# Shaping a minibinder for a DUF4087 protein

The target is a DUF4087 domain-containing protein from Mesorhizobium.

Target sequence: MENRCGWLANPTPGNWWLTDKDATWVLAAQGGAEATGMDKLPDFNPKQYVKSNGNYGYGCACVKLTTDPATKTVKSVTGGKTLPLVTCRKDKSLPSESKL

Starting minibinder: MSPEALKLLRIFERDFRAAGGDDDAKEEVTAVVAQEMIELGLSDSDQFDFLEGVDEIADQYAREQQ

Predicted structure:
């Protein structure tokens, strides 16, 4: 069981990923696999969420999960917590917001 | 919870309560300790426990304001 913190993005329908210091981890891909427990992802309030594509976008979160490192995918989600956007914006180990 | 995680949680409680009713200050306090949690390289278990502690302190503070 891992705690990974970074940009939690839902940029387009059916696509979810978490970008942390190590990788971009795929939680769901349209036409592909989907992690178990997606309903346990934290909910962003409007203050903590950036709508980069209509109602789709991203926020800052820590997610409690398991991964397959070989494929950079998430197997299961068991929880998480949203963080203030500035947490990820100031984290130099993360990619620029513009690349999400 | 390791001593490092517990010390950070105590810092959070002090600063969160000192911010009082200032929601922007409370948000900043939360961001600072989250950044420190990440930078300290705490174990996954310690990070889980720390984040739960943050939520518990915030919930307790909110109950006190009712």
């Amino acid at each position: 069981m891992e705690n990974r913190c970074g940009w939690l993005a839902n940029p387009t329908p059916g696509n979810w990923w978490l970008t942390d210091k190590d990788a971009t981890w795929v939680l769901a891909a349209q036409g592909g696999a989907e992690a178990t427990g997606m309903d346990k992802l934290p909910d962003f309030n409007p203050k903590q969420y950036v709508k980069s594509n209509g109602n789709y976008g991203y926020g800052c979160a820590c997610v409690k999960l398991t991964t397959d490192p070989a494929t950079k995918t998430v197997k299961s989600v068991t929880g998480g917590k949203t963080l203030p956007l500035v947490t990820c914006r100031k984290d130099k180990s993360l990619p620029s917001e513009s690349k999400l | 919870m390791s001593p490092e995680a517990l010390k950070l949680l105590r810092i959070f409680e002090r600063d969160f309560r000192a911010a009082g009713g200032d929601d922007d200050a409370k948000e900043e306090v939360t961001a600072v300790v989250a950044q420190e949690m990440i930078e300290l390289g705490l174990s996954d278990s310690d990070q889980f426990d720390f984040l739960e502690g943050v939520d518990e302190i915030a919930d307790q503070y909110a109950r006190e304001q009712q």

Nothing here is measured: all structures and effects on binding are computed.

## Helix 3 and its partners on helix 2

Would F48A with D55N be expected to mature the binder's affinity?

Prediction: No, it erodes affinity severely. In the starting design, our first incumbent, both residues sit on helix 3. F48 rests against the target's M1, E2, N3 and K64, while D55 forms a salt bridge with target K81. The mutant gives up a ring and a charge and cannot be placed reliably, so it is dropped.

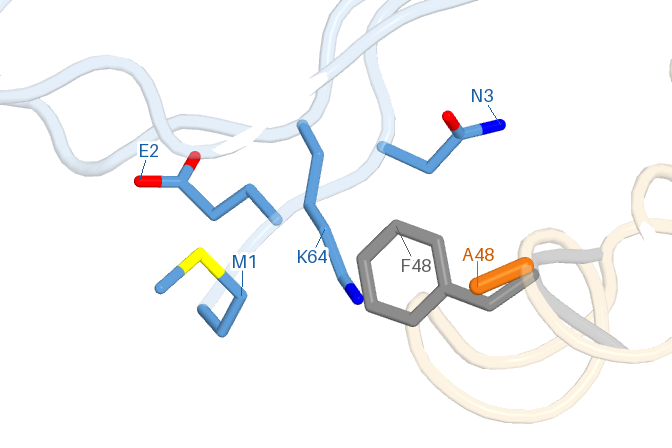
F48A laid onto the earlier pose, with the old side chain gray, the new one orange, and target M1, E2, N3 and K64 blue. In every panel, a dashed line is a polar contact in that particular model; only those that persist from model to model count as bonds in the text.

Would swapping the incumbent for the D24S and F48V mutant improve our hit?

Prediction: No, a large setback. Serine cannot keep the salt bridge from D24, on helix 2, to target K47, and valine covers less surface than phenylalanine. Either loss could explain why no convincing complex emerges.

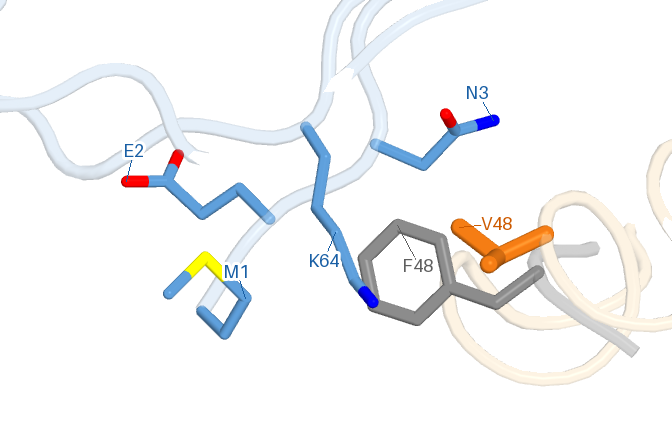
F48V laid onto the earlier pose, beside target M1, E2, N3 and K64.

Does D55N alone gain or lose predicted affinity?

Prediction: It loses a great deal. Asparagine is about the size of aspartate but neutral, and this replacement is enough to leave the pose uncertain. The charge pairing with target K81 therefore seems important.

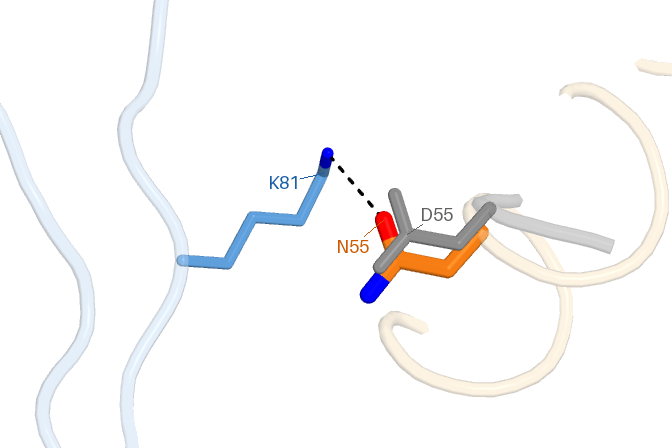
D55N beside target K81.

Is A31H with Q47L positive, negative or null for modelled affinity?

Prediction: Strongly negative, most likely. On helix 2, the small A31 lies against target P84, where histidine may be too bulky. On helix 3, Q47 makes a hydrogen bond to target N3 that leucine cannot. With no dependable pose, the cause stays open.

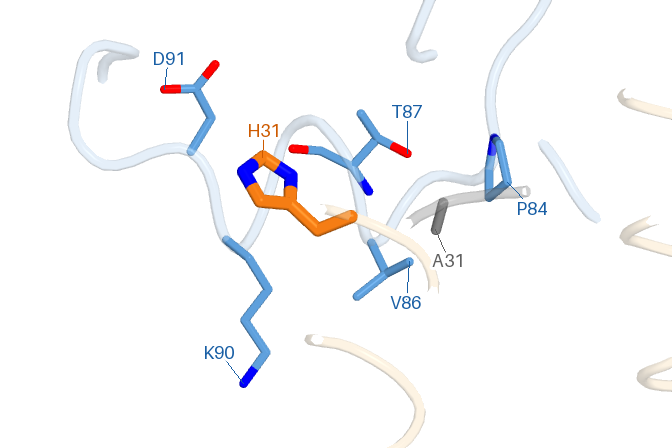
A31H near target P84, V86, T87, K90 and D91.

True or false: Q35W weakens predicted binding?

Prediction: False; it barely shifts. Q35, on helix 2, touches target T87, whereas tryptophan meets target V86 and K90. The binder moves, bringing its I38 against target T87 and D91 but losing other contacts, including that of its E27 with target P84. Gains and losses appear to cancel, and the incumbent stays.

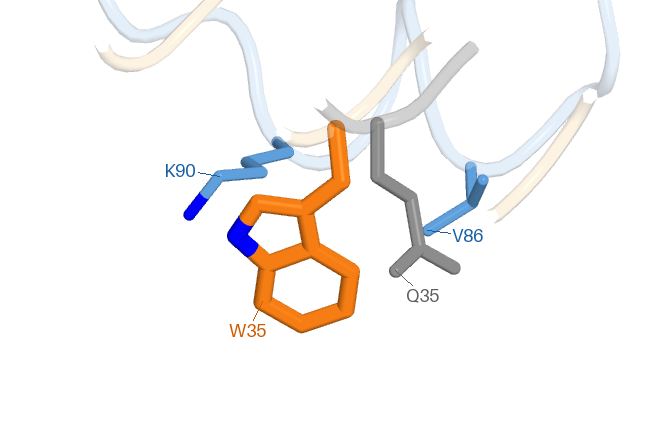
Q35W beside target V86 and K90, with the old binder laid onto the new pose.

Would E27Y with D55W count as affinity-maturing in the model?

Prediction: No, affinity falls sharply. Aromatic rings replace the acids that pair with target K47 and K81, respectively, and the binder finds no clear placement. Given D55N, losing the charge at binder position 55 may suffice; the effect of E27Y is unknown.

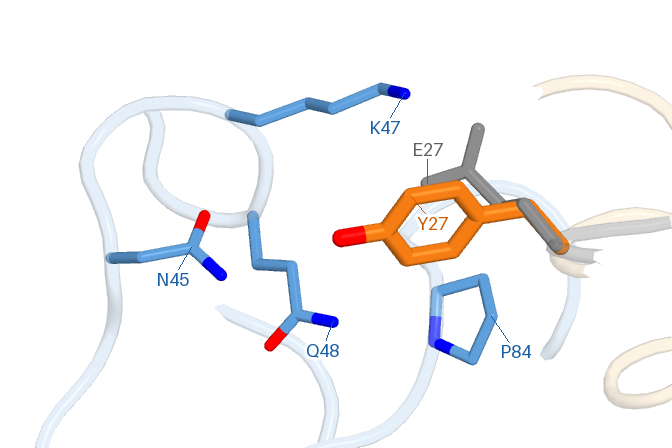
E27Y laid onto the earlier pose, near target N45, K47, Q48 and P84.

Would adopting Q47N with V54Q improve our hit?

Prediction: No, a major setback. Asparagine keeps the amide but may be too short to reach target N3. V54, also on helix 3, only grazes target K81, and making it polar might disturb the binder's own packing. No trustworthy pose is available to check either idea.

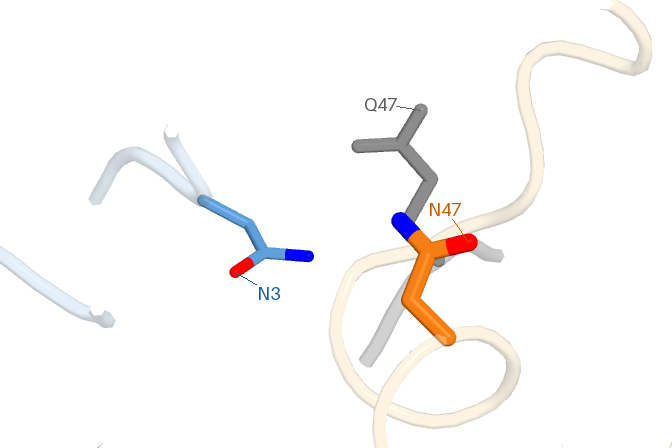
Q47N beside target N3.

## Helix 3, helix 1 and a loop

Does the L6K and F48W mutant gain or lose computed affinity?

Prediction: It gains, and becomes the incumbent. Tryptophan keeps the contact with target K64 but trades the target's M1, E2 and N3 for G79, G80 and K81. Glycines leave backbone accessible, which plausibly suits a broad, flat ring. The gain comes even though binder Q47 loses its hydrogen bond to target N3. Position 6, on helix 1, makes no lasting target contact either way, but neither replacement is tested alone.

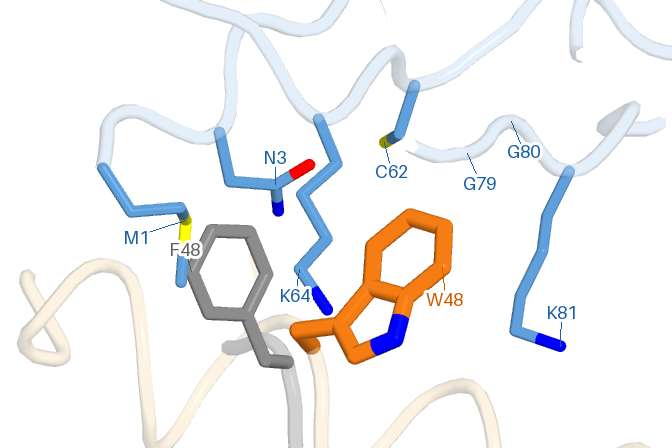
F48W among target M1, N3, C62, K64, G79, G80 and K81.

How does S45D rate for predicted affinity: positive, negative or null?

Prediction: Negative, most likely. S45, on helix 3, just brushes target M1, and aspartate finds no steady partner. An unpaired charge at the edge of the interface may be the cost.

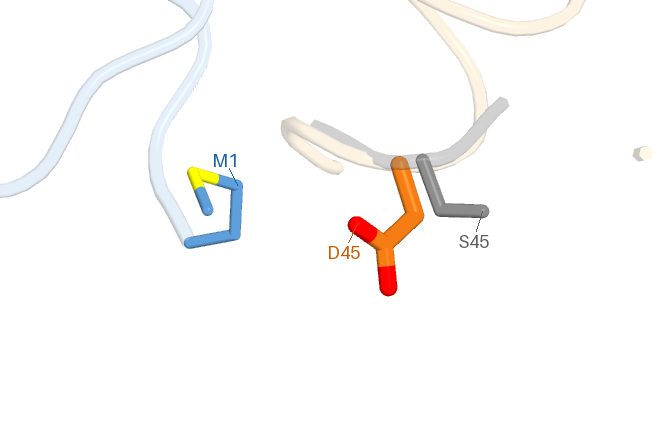
S45D near target M1.

True or false: D22S is expected to weaken binding?

Prediction: False; modelled binding becomes much stronger, and D22S is kept. Neither side chain at this loop position holds on to the target, yet the pose shifts. Binder E27 gains a hydrogen bond to target N45, and binder A34 and Q35 meet target P84 and V86. Meanwhile, binder E27 leaves target P84, and binder D44 loses its contacts with target E2 and the backbone of target N3. Altered loop geometry or charge may be responsible, but direct contacts do not explain the gain.

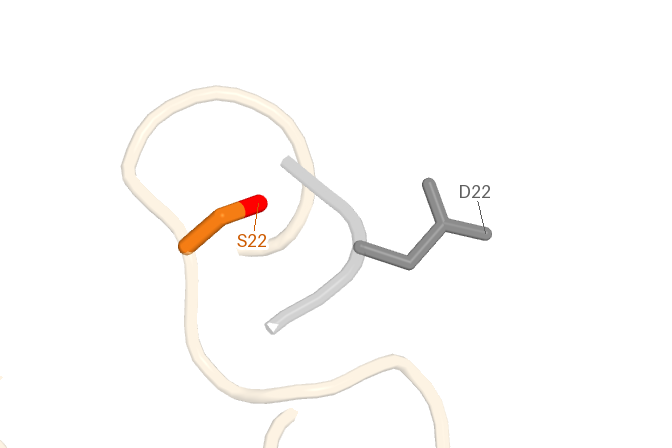
D22S with the old binder laid onto the new pose and no target residue close enough to draw.

## Facing the target's K81 and N3

Would E52Q be expected to mature affinity?

Prediction: No, affinity stays flat and the incumbent stands. E52, on helix 3, already touches target K81. Glutamine adds a hydrogen bond there, and binder W48 reaches target V63, but losing a negative charge near lysine may offset both.

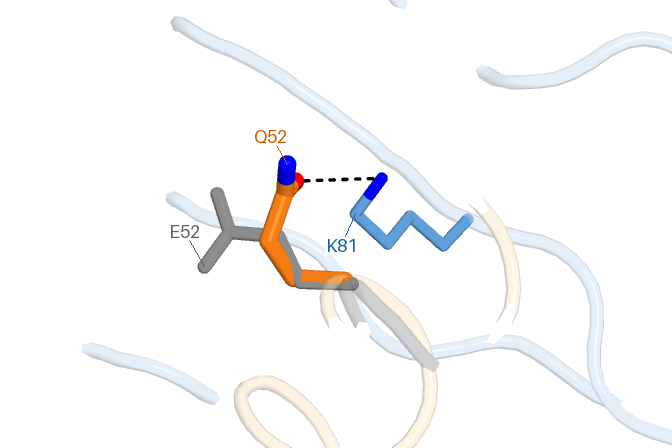
E52Q beside target K81.

Would trading the incumbent for the L51F mutant improve our hit?

Prediction: No, a severe setback. L51, on helix 3, nestles against target K81 and L83. Phenylalanine instead contacts target L83, P84 and T87, while binder A31 and A34 lose target P84 and binder E27 loses its bond to target N45. The larger ring seems to crowd helix 2 away.

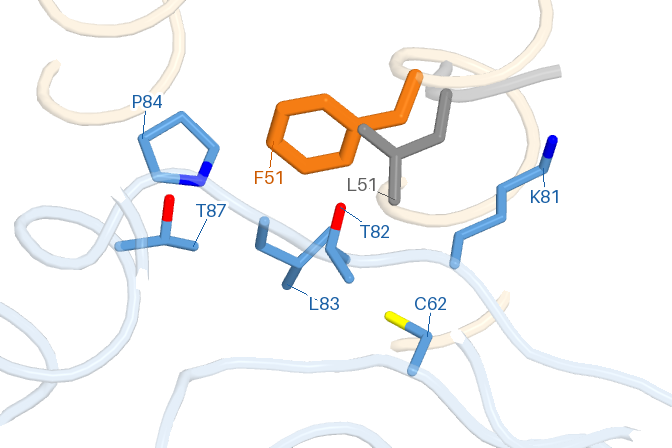
L51F among target C62, K81, T82, L83, P84 and T87.

On the incumbent carrying D22S, does S45D gain or lose modelled affinity?

Prediction: It gains, and is carried forward. Serine now skims target N3, and aspartate forms a hydrogen bond with it. Binder W48 adds target V63, although some contacts go, including the bonds from binder E27 to target N45 and from the binder's D44 backbone to target N3. The same replacement hurt earlier, so the shifted pose has probably given the carboxylate a partner.

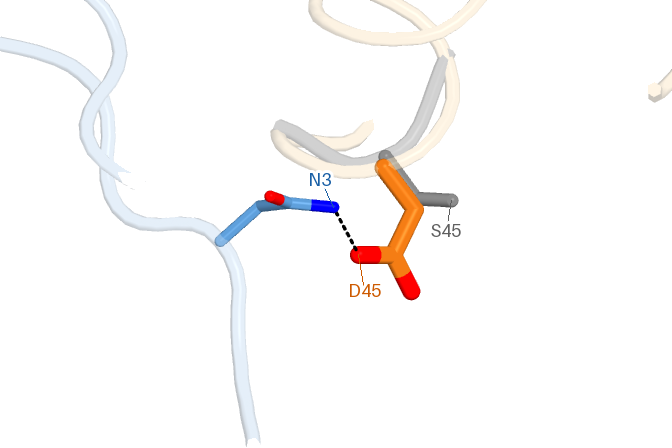
S45D beside target N3.

## Along helices 2 and 3

Is E39D positive, negative or null for computed affinity?

Prediction: Null, most likely, so it is not kept. E39, on helix 2, has no regular partner on the target, while aspartate forms a salt bridge with target K90. Such pairs may add little where water competes for both charges.

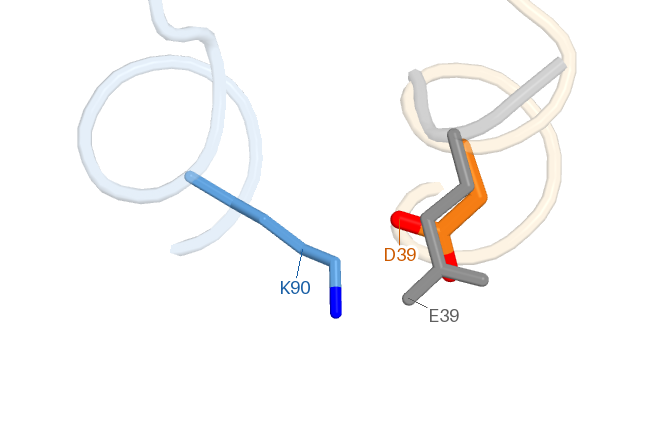
E39D beside target K90.

True or false: E56A makes predicted binding weaker?

Prediction: False; it hardly moves, and the incumbent remains. Neither side chain at this helix 3 position stays in touch with the target, which probably explains why this acid is dispensable when its neighbor D55 is not.

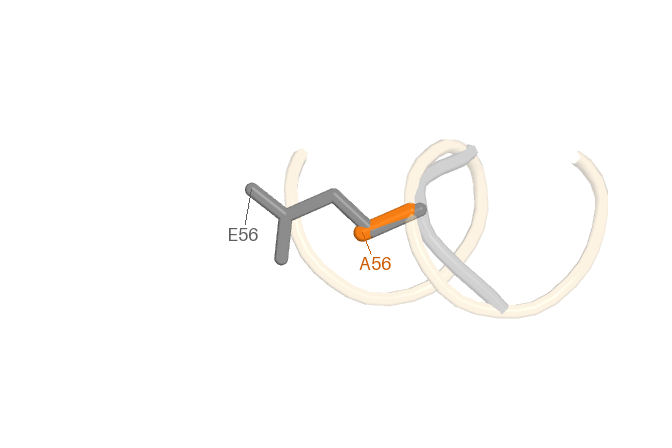
E56A, with no target residue near enough to draw.

Would E27I with Q47M mature affinity in the model?

Prediction: Yes, it does, and both are kept. Binder position 27 exchanges target K47 for target Q48 and P84. At binder position 47, glutamine touches target C5, while methionine extends across target C5, C62 and L83. Nonpolar side chains plausibly suit these largely nonpolar surfaces, outweighing the contacts helix 2 loses with target V86 and T87. Neither replacement can be credited alone.

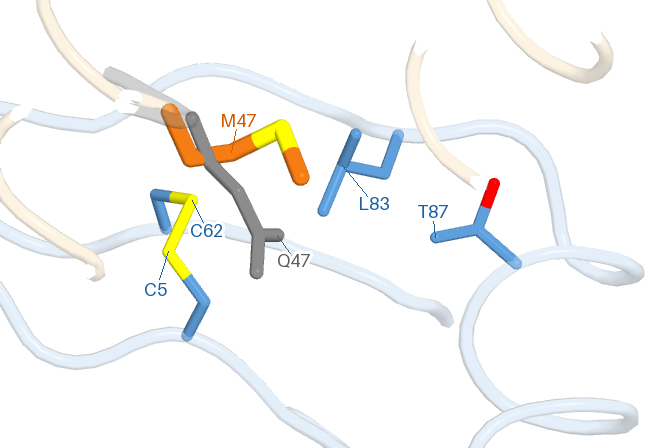
Q47M near target C5, C62, L83 and T87.

## The whole interface

The best design carries L6K, D22S, E27I, S45D, Q47M and F48W, and is predicted to bind far better than the start, in a confidently modelled pose.

Final sequence: MSPEAKKLLRIFERDFRAAGGSDDAKIEVTAVVAQEMIELGLSDDDMWDFLEGVDEIADQYAREQQ

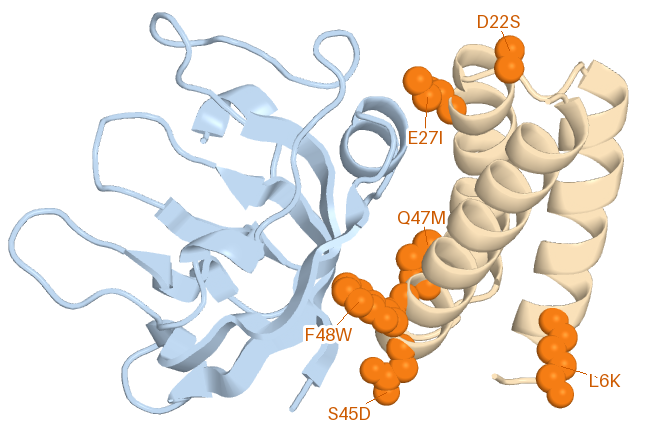
The final complex, with the target pale blue, the binder pale orange and side chains that differ from the start as orange spheres.

The predictions favor a nonpolar face on binder helix 3: a broad aromatic at 48 over target K64 and G79 to K81, a flexible methionine at 47 against target C5, C62 and L83, and leucine at 51. Acids flank this face. Binder D55 pairs with target K81, and binder D45 bonds to target N3 when the pose allows. Binder D44, never varied, pairs with target K21 and bonds to the backbone of target C5, though it lies near the like-charged target D20. On helix 2, binder I27, T30 and A31 gather around target P84, and binder I38 touches target D91.

The predictions also favor serine at binder loop position 22, despite its lack of steady contact. They argue against neutralizing D55 or putting phenylalanine at 51 and, less certainly because the replacements come in pairs, against shrinking residue 48 or enlarging residue 31.